# Mutational analysis of a minibinder against Trichinella sconC

Target, the E3 ubiquitin ligase complex SCF subunit sconC from Trichinella: MLHLLLAIYKLPKPKFLKNSTINFENIFTNVLSMSEEFELVSNDGVAFKADWLVVKQSNTLKTMLESFGIDKNSENLESIPLPKINSKVLGKILQYCNYHRNDPPYDETKPFLPDFFTNWDAEFFNVDTTFLILLAEAANYLDIKSLSDALSYILISIMKGRSRDFVLRALNAASNNIFKRQSEAMEQTLFF

Starting design, an 84-residue minibinder: MREPPPKELEELVLLLAAITGDSDDDDPPTPEEKETILDLILALVNGEFDEEVLEAAEEFRRRQGRRNRRAFRRAVRLYRRLRR

Here is the predicted structure of the unmutated complex.
Amino acid sequence: MLHLLLAIYKLPKPKFLKNSTINFENIFTNVLSMSEEFELVSNDGVAFKADWLVVKQSNTLKTMLESFGIDKNSENLESIPLPKINSKVLGKILQYCNYHRNDPPYDETKPFLPDFFTNWDAEFFNVDTTFLILLAEAANYLDIKSLSDALSYILISIMKGRSRDFVLRALNAASNNIFKRQSEAMEQTLFF
Amino acid sequence: MREPPPKELEELVLLLAAITGDSDDDDPPTPEEKETILDLILALVNGEFDEEVLEAAEEFRRRQGRRNRRAFRRAVRLYRRLRR
């Protein structure tokens, strides 16, 4: 199957091009049948493709898919709507999960340590405070613990020693951006 | 020298999510609750932890847990509808 071969080529490991044809074919078939792509749709209608290595970093998506008995043979993969996350935020989150796709499992039992930041992570988080707050809300909704812990550390560093009014203004700016993407509770949006 | 925050400070994202609750939540914070959440955020980022702050943070952690369970149930319904 073509999609099975493409799934293997998407793995970050070397191709499965070994001399043991019989064992290779069995392993090759099993790996292909367990690999699939998912379509995630933001609340403003933008579709994103992501594989299992990206999606499993979200405990919300992982639990949802495992609860419905994820079909590894995925002939009927449907779009997964994310009604609380706009495309700008979702795209950013998927960049994070894609970069970290080969990391060892995140140890949620230990406090976050800044020594785990790579140069890529530092550049990734080099965005304004309003956007960091939007990322934090989405990371909590999707339950991406490594991202949530990093955002907590960064936002504490930004907000420490700031006035109540500074923090409130940053939160209000983030809430206004969220209001632009809210659901068909538009009566509440229209009644500002 | 920056120290890593205590484990309780890792809850900042939960408090931020709580204060930005939207109209789709069954249990959005009231204006009074938003003021309390803001006070907790400020206490957390400034390292001011007394028993009152920790008890309030635990209550909003439980509230966020309820929100996450509702979001999961909503995602389950949407996924089931899409598989038709």

The site is largely helical. Binder helix 1 lies along target residues including Asn140, Ser152 and Ile156, helix 2 meets the region around target Arg164 and Val167, and helix 3 reaches target Thr63, Met64 and Phe68. All mutations are in the binder. Structures and binding effects alike are model predictions, not experimental findings.

## Round 1

Ile41→Gln + Ala71→Gly + Phe72→Tyr has a strongly negative predicted effect relative to the starting design. Phe72 originally rests against target Thr63 and Met64, while the other two residues make only marginal contact. The variant cannot be placed reliably on the target; added polarity or a helix loosened by glycine may be responsible.

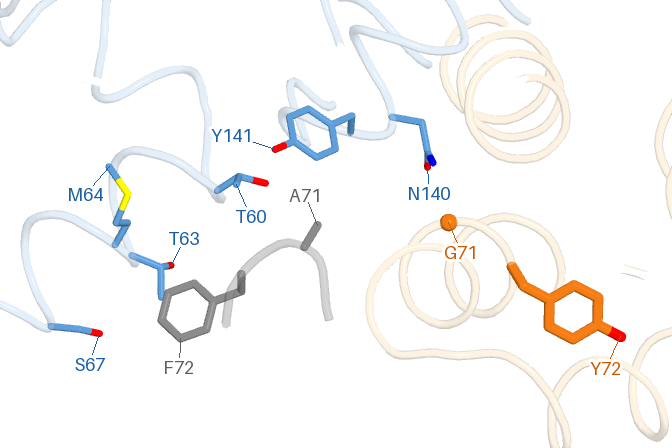
Phe72→Tyr + Ala71→Gly overlaid on the earlier pose near target Thr63, Met64 and Tyr141, with old side chains gray, new ones orange and target residues blue. In every panel, a dashed line is a polar contact in that particular model; the text follows the consensus of the predictions, so the two can differ.

## Round 2

For Asp25→Lys, the predicted effect is negative. This loop aspartate has no stable target partner, and the variant's binding mode is uncertain, so the contacts do not explain the cost of reversing its charge.

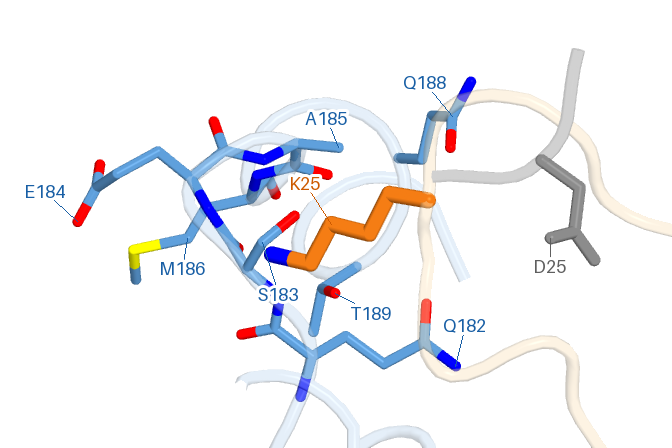
Asp25→Lys overlaid on the earlier pose near target Gln182, Glu184 and Met186.

## Round 3

The predicted effect of Leu42→Ile + Arg74→His + Ala75→Ile is negative. Leu42 in helix 2 lies against target Arg164 and Val167, whereas Arg74 and Ala75 contribute little contact. No dependable complex emerges, perhaps because β-branched isoleucines suit these helices less well.

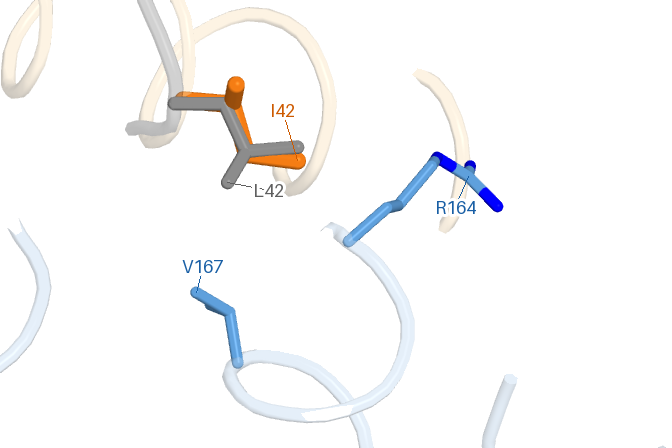
Leu42→Ile beside target Arg164 and Val167.

## Round 4

Asp22→Tyr + Leu78→Met gives a negative predicted effect. Loop residue Asp22 contacts target Gln182, and Leu78 in helix 3 has no consistent partner. A bulky ring may fit the loop poorly, but the variant's placement is too uncertain to tell.

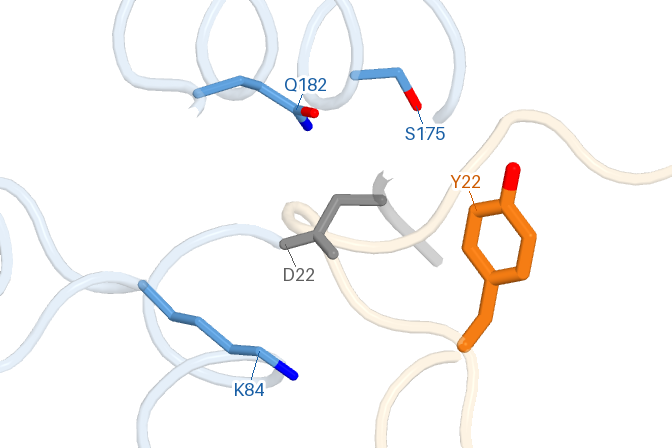
Asp22→Tyr overlaid on the earlier pose near target Lys84, Ser175 and Gln182.

## Round 5

With Gly21→Ser, the predicted effect is positive, and the variant becomes the best design so far. Neither residue at this loop position steadily touches the target, but binder Asn68 gains a hydrogen bond to target Asn140. Serine may act indirectly by restricting the loop's flexibility.

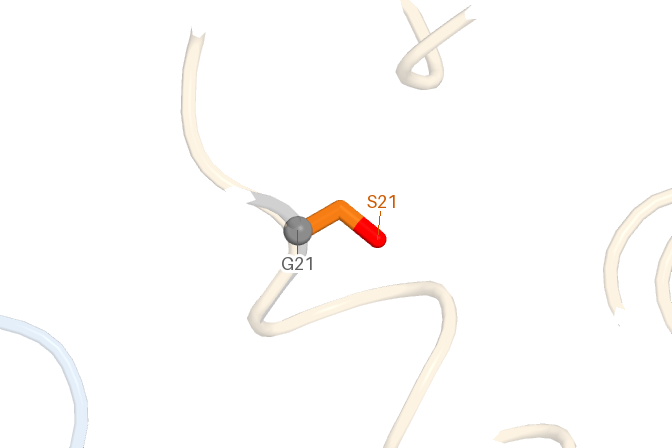
Gly21→Ser, with no target residue near enough to show.

## Round 6

Pro5→Lys + Leu12→Phe has a positive predicted effect, and both mutations are carried forward. Leu12 in helix 1 contacts target Ser152 and Ile156; phenylalanine keeps these and also reaches target Leu155 and Met159. Lys5 gives up proline's faint contact with target Pro111 and Phe112.

Elsewhere, binder Glu3 and Pro4 engage target Tyr153, while binder Val13 loses some packing and the Asn68 hydrogen bond disappears. Fuller coverage of the hydrophobic patch by the ring plausibly explains the gain, although the two mutations are not tested separately.

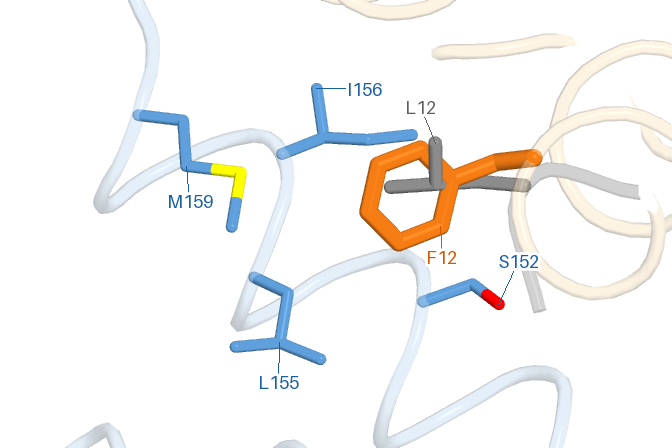
Leu12→Phe beside target Ser152, Leu155, Ile156 and Met159.

## Round 7

For Glu3→Arg + Phe12→Ala + Arg67→Asp, the predicted effect is strongly negative. The side chains removed include Glu3, which hydrogen-bonds to target Tyr153, and the Phe12 ring; Arg67 has no lasting contact. The variant finds no reliable position, possibly because alanine is too small to cover the hydrophobic patch.

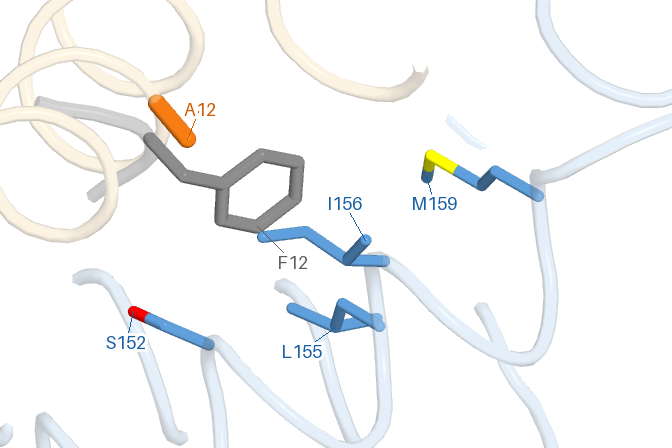
Phe12→Ala beside target Ser152, Leu155, Ile156 and Met159.

## Round 8

Phe12→Ile + Lys34→Phe + Glu35→Asp produces a large negative predicted effect. Of the ring's partners, Ile12 retains only target Ile156. In helix 2, Phe34 contacts target Leu168 and Met186 but lacks lysine's hydrogen bond to the target Ile178 backbone, while Asp35 preserves the salt bridge to target Arg164. The binder shifts, and both reduced packing and the missing bond may contribute.

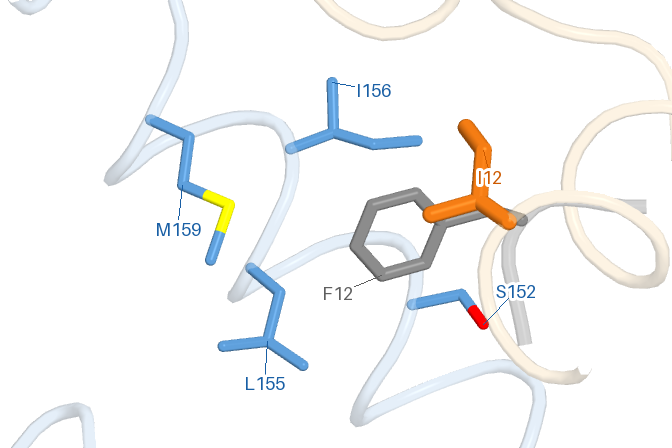
Phe12→Ile beside target Ser152, Leu155, Ile156 and Met159.

## Round 9

The predicted effect of Leu9→Ile + Val13→Thr + Ile19→Lys is strongly negative. Within helix 1, Ile9 loses leucine's packing and backbone hydrogen bond with target Ser152. Thr13 trades packing for hydrogen bonds to target Asn140 and Ser152, and Lys19 leaves target Ile178 while bonding to target Leu171 and Ser175. The binder moves, separating its Glu3 from target Tyr153. The new polar contacts apparently cannot make up for the altered fit.

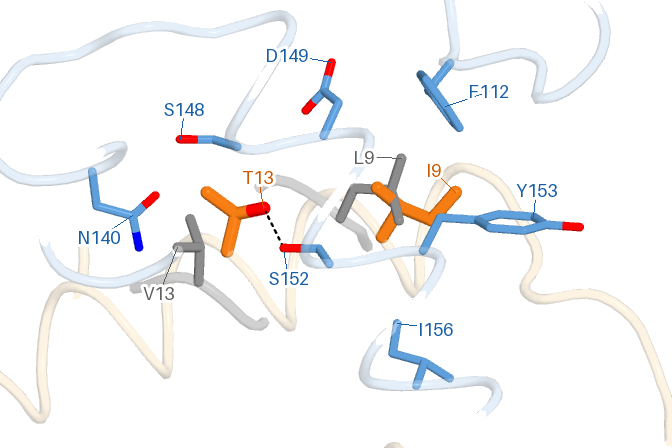
Leu9→Ile + Val13→Thr near target Phe112, Asn140, Ser152 and Tyr153.

## Round 10

Glu3→Val + Gln64→Met is about neutral in the prediction and is not retained. Val3 touches target Pro111 instead of Tyr153, and binder position 64 remains without a partner. Binder Met1 gains contact with target Tyr153, Ile156 and Ser157, which may offset the lost Glu3 hydrogen bond and losses at target Ile178.

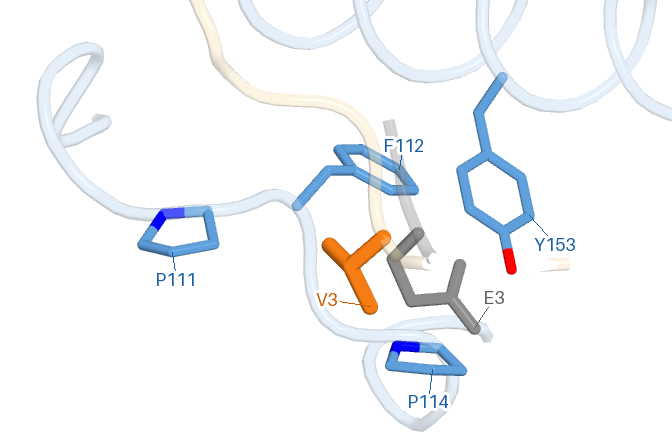
Glu3→Val near target Pro111, Phe112 and Tyr153.

## Round 11

With Ala17→Val + Asp39→Phe + Val45→Met, the predicted effect is strongly negative. Beforehand, Ala17 grazes target Asn140, Asp39 forms a salt bridge with target Arg164, and Val45 sits against target Ile156 and Met159. The new complex is unresolved; charge loss and crowding are both possible causes.

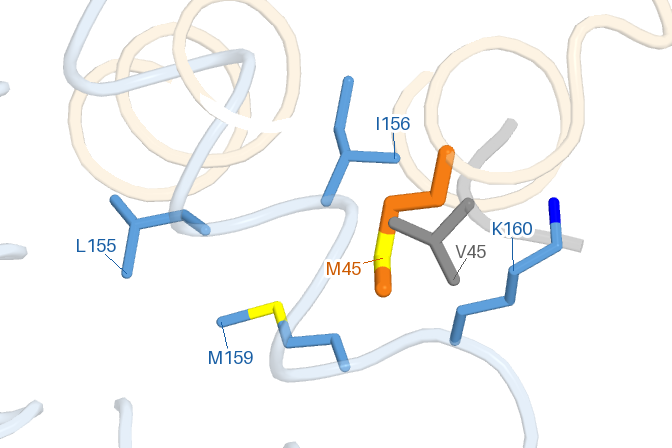
Val45→Met overlaid on the earlier pose near target Ile156, Met159 and Lys160.

## Round 12

Glu35→Thr + Asp39→Ile + Ile41→Leu has a large negative predicted effect. Both acids pair with target Arg164, whereas Ile41 only brushes target Val167. The variant has no trustworthy placement, but leaving that arginine without its acidic partners is a reasonable explanation.

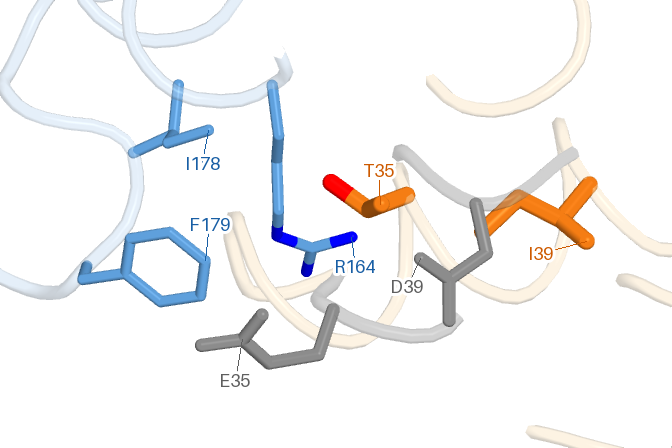
Glu35→Thr + Asp39→Ile overlaid on the earlier pose near target Arg164, Ile178 and Phe179.

## Round 13

For Leu38→Met + Leu42→Arg + Gly47→Lys, the predicted effect is strongly negative. Both leucines lie against target Arg164, and Gly47 lightly touches target Lys160. The new contacts cannot be assigned with confidence, though positive charges introduced beside these basic residues may be repelled.

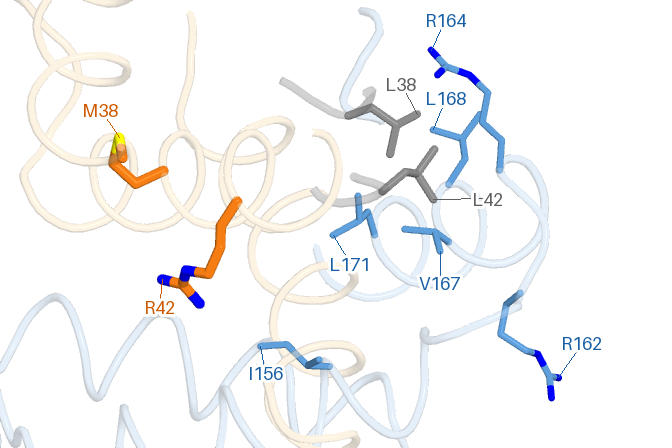
Leu38→Met + Leu42→Arg overlaid on the earlier pose near target Arg164, Val167 and Leu168.

## Round 14

Leu14→Ser + Ile19→Leu + Pro31→Glu has a strongly positive predicted effect and becomes the best design so far. Two marginal contacts give way to hydrogen bonds: Ser14 to target Asn140, and Glu31 to the backbone of target Lys180. Leu19 keeps contact with target Ile178, while target Leu171 now meets binder Leu16. Binder Glu10 also gains a salt bridge to target Lys145. Better polar pairing with hydrophobic coverage preserved may underlie the gain, but no single mutation can be credited.

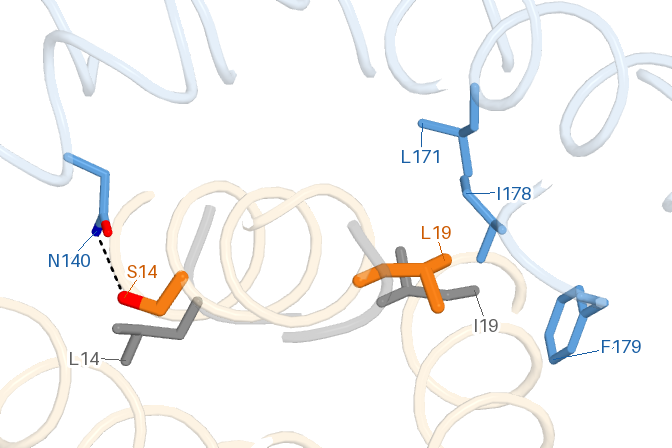
Ile19→Leu + Leu14→Ser near target Asn140, Leu171 and Ile178.

## Round 15

Val76→Leu leaves the prediction essentially unchanged, so valine stays. In helix 3, slight contact with target Pro81 is replaced by packing against target Met64, suggesting that extra hydrophobic reach here adds little.

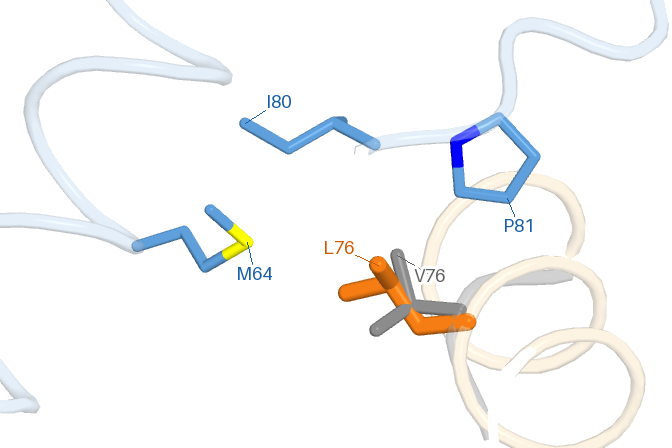
Val76→Leu near target Met64, Ile80 and Pro81.

## Round 16

The predicted effect of Leu9→Phe + Ala17→Pro + Glu35→Ala is strongly negative. Leu9 nestles among target Phe112, Asp149, Ser152 and Tyr153, whereas Phe9 reaches only target Ile156. Pro17 contacts target Glu137 instead of Asn140, and Ala35 loses target Phe179. The polar links made by binder Glu3, Glu10 and Ser14 also break, consistent with an oversized ring or a proline disturbing helix 1.

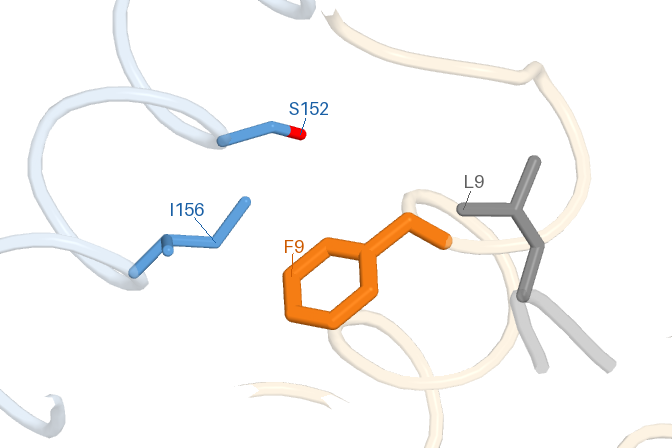
Leu9→Phe near target Ser152 and Ile156, with the old binder overlaid on the new pose.

## Final design

The overall best design comes from round 14: MREPKPKELEEFVSLLAALTSDSDDDDPPTEEEKETILDLILALVNGEFDEEVLEAAEEFRRRQGRRNRRAFRRAVRLYRRLRR

It carries Pro5→Lys + Leu12→Phe + Leu14→Ser + Ile19→Leu + Gly21→Ser + Pro31→Glu. The combined predicted effect is strongly positive relative to the start, and the interface is modelled with confidence.

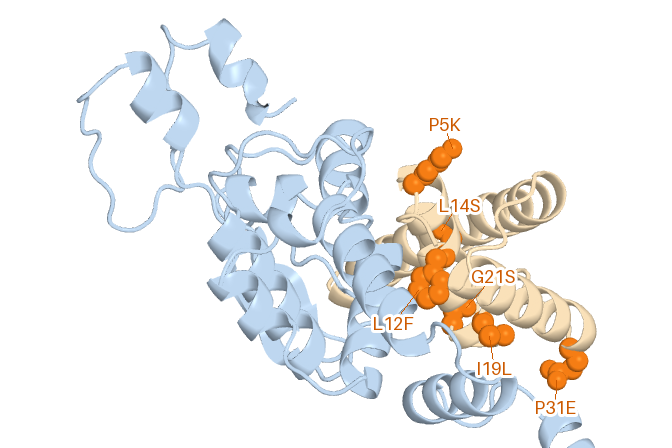
The final complex, with the target pale blue, the binder pale orange and side chains differing from the start as orange spheres.

## What the predictions favor

On binder helix 1, the predictions favor leucine at position 9 and phenylalanine at 12, the latter covering target Leu155, Ile156 and Met159. Aliphatic residues at 13, 16 and 19 extend this face, while Glu10 and Ser14 pair with target Lys145 and Asn140.

On helix 2, they favor leucines at 38 and 42 and an acid at 39 around target Arg164, with valine at 45. Binder Glu31 and Lys34 supply hydrogen bonds to the target backbone. On helix 3, Phe72 occupies a largely hydrophobic site including target Leu61, Met64 and Tyr141. In the loop, single mutations support serine over glycine at 21 and aspartate over lysine at 25; Asp25 ultimately pairs with target Lys84.

The predictions disfavor smaller side chains at 12, isoleucine or phenylalanine at 9, proline at 17, and lost acids or added positive charge near target Arg164. These cautions are inferences, because each comes from mutations tested in combination.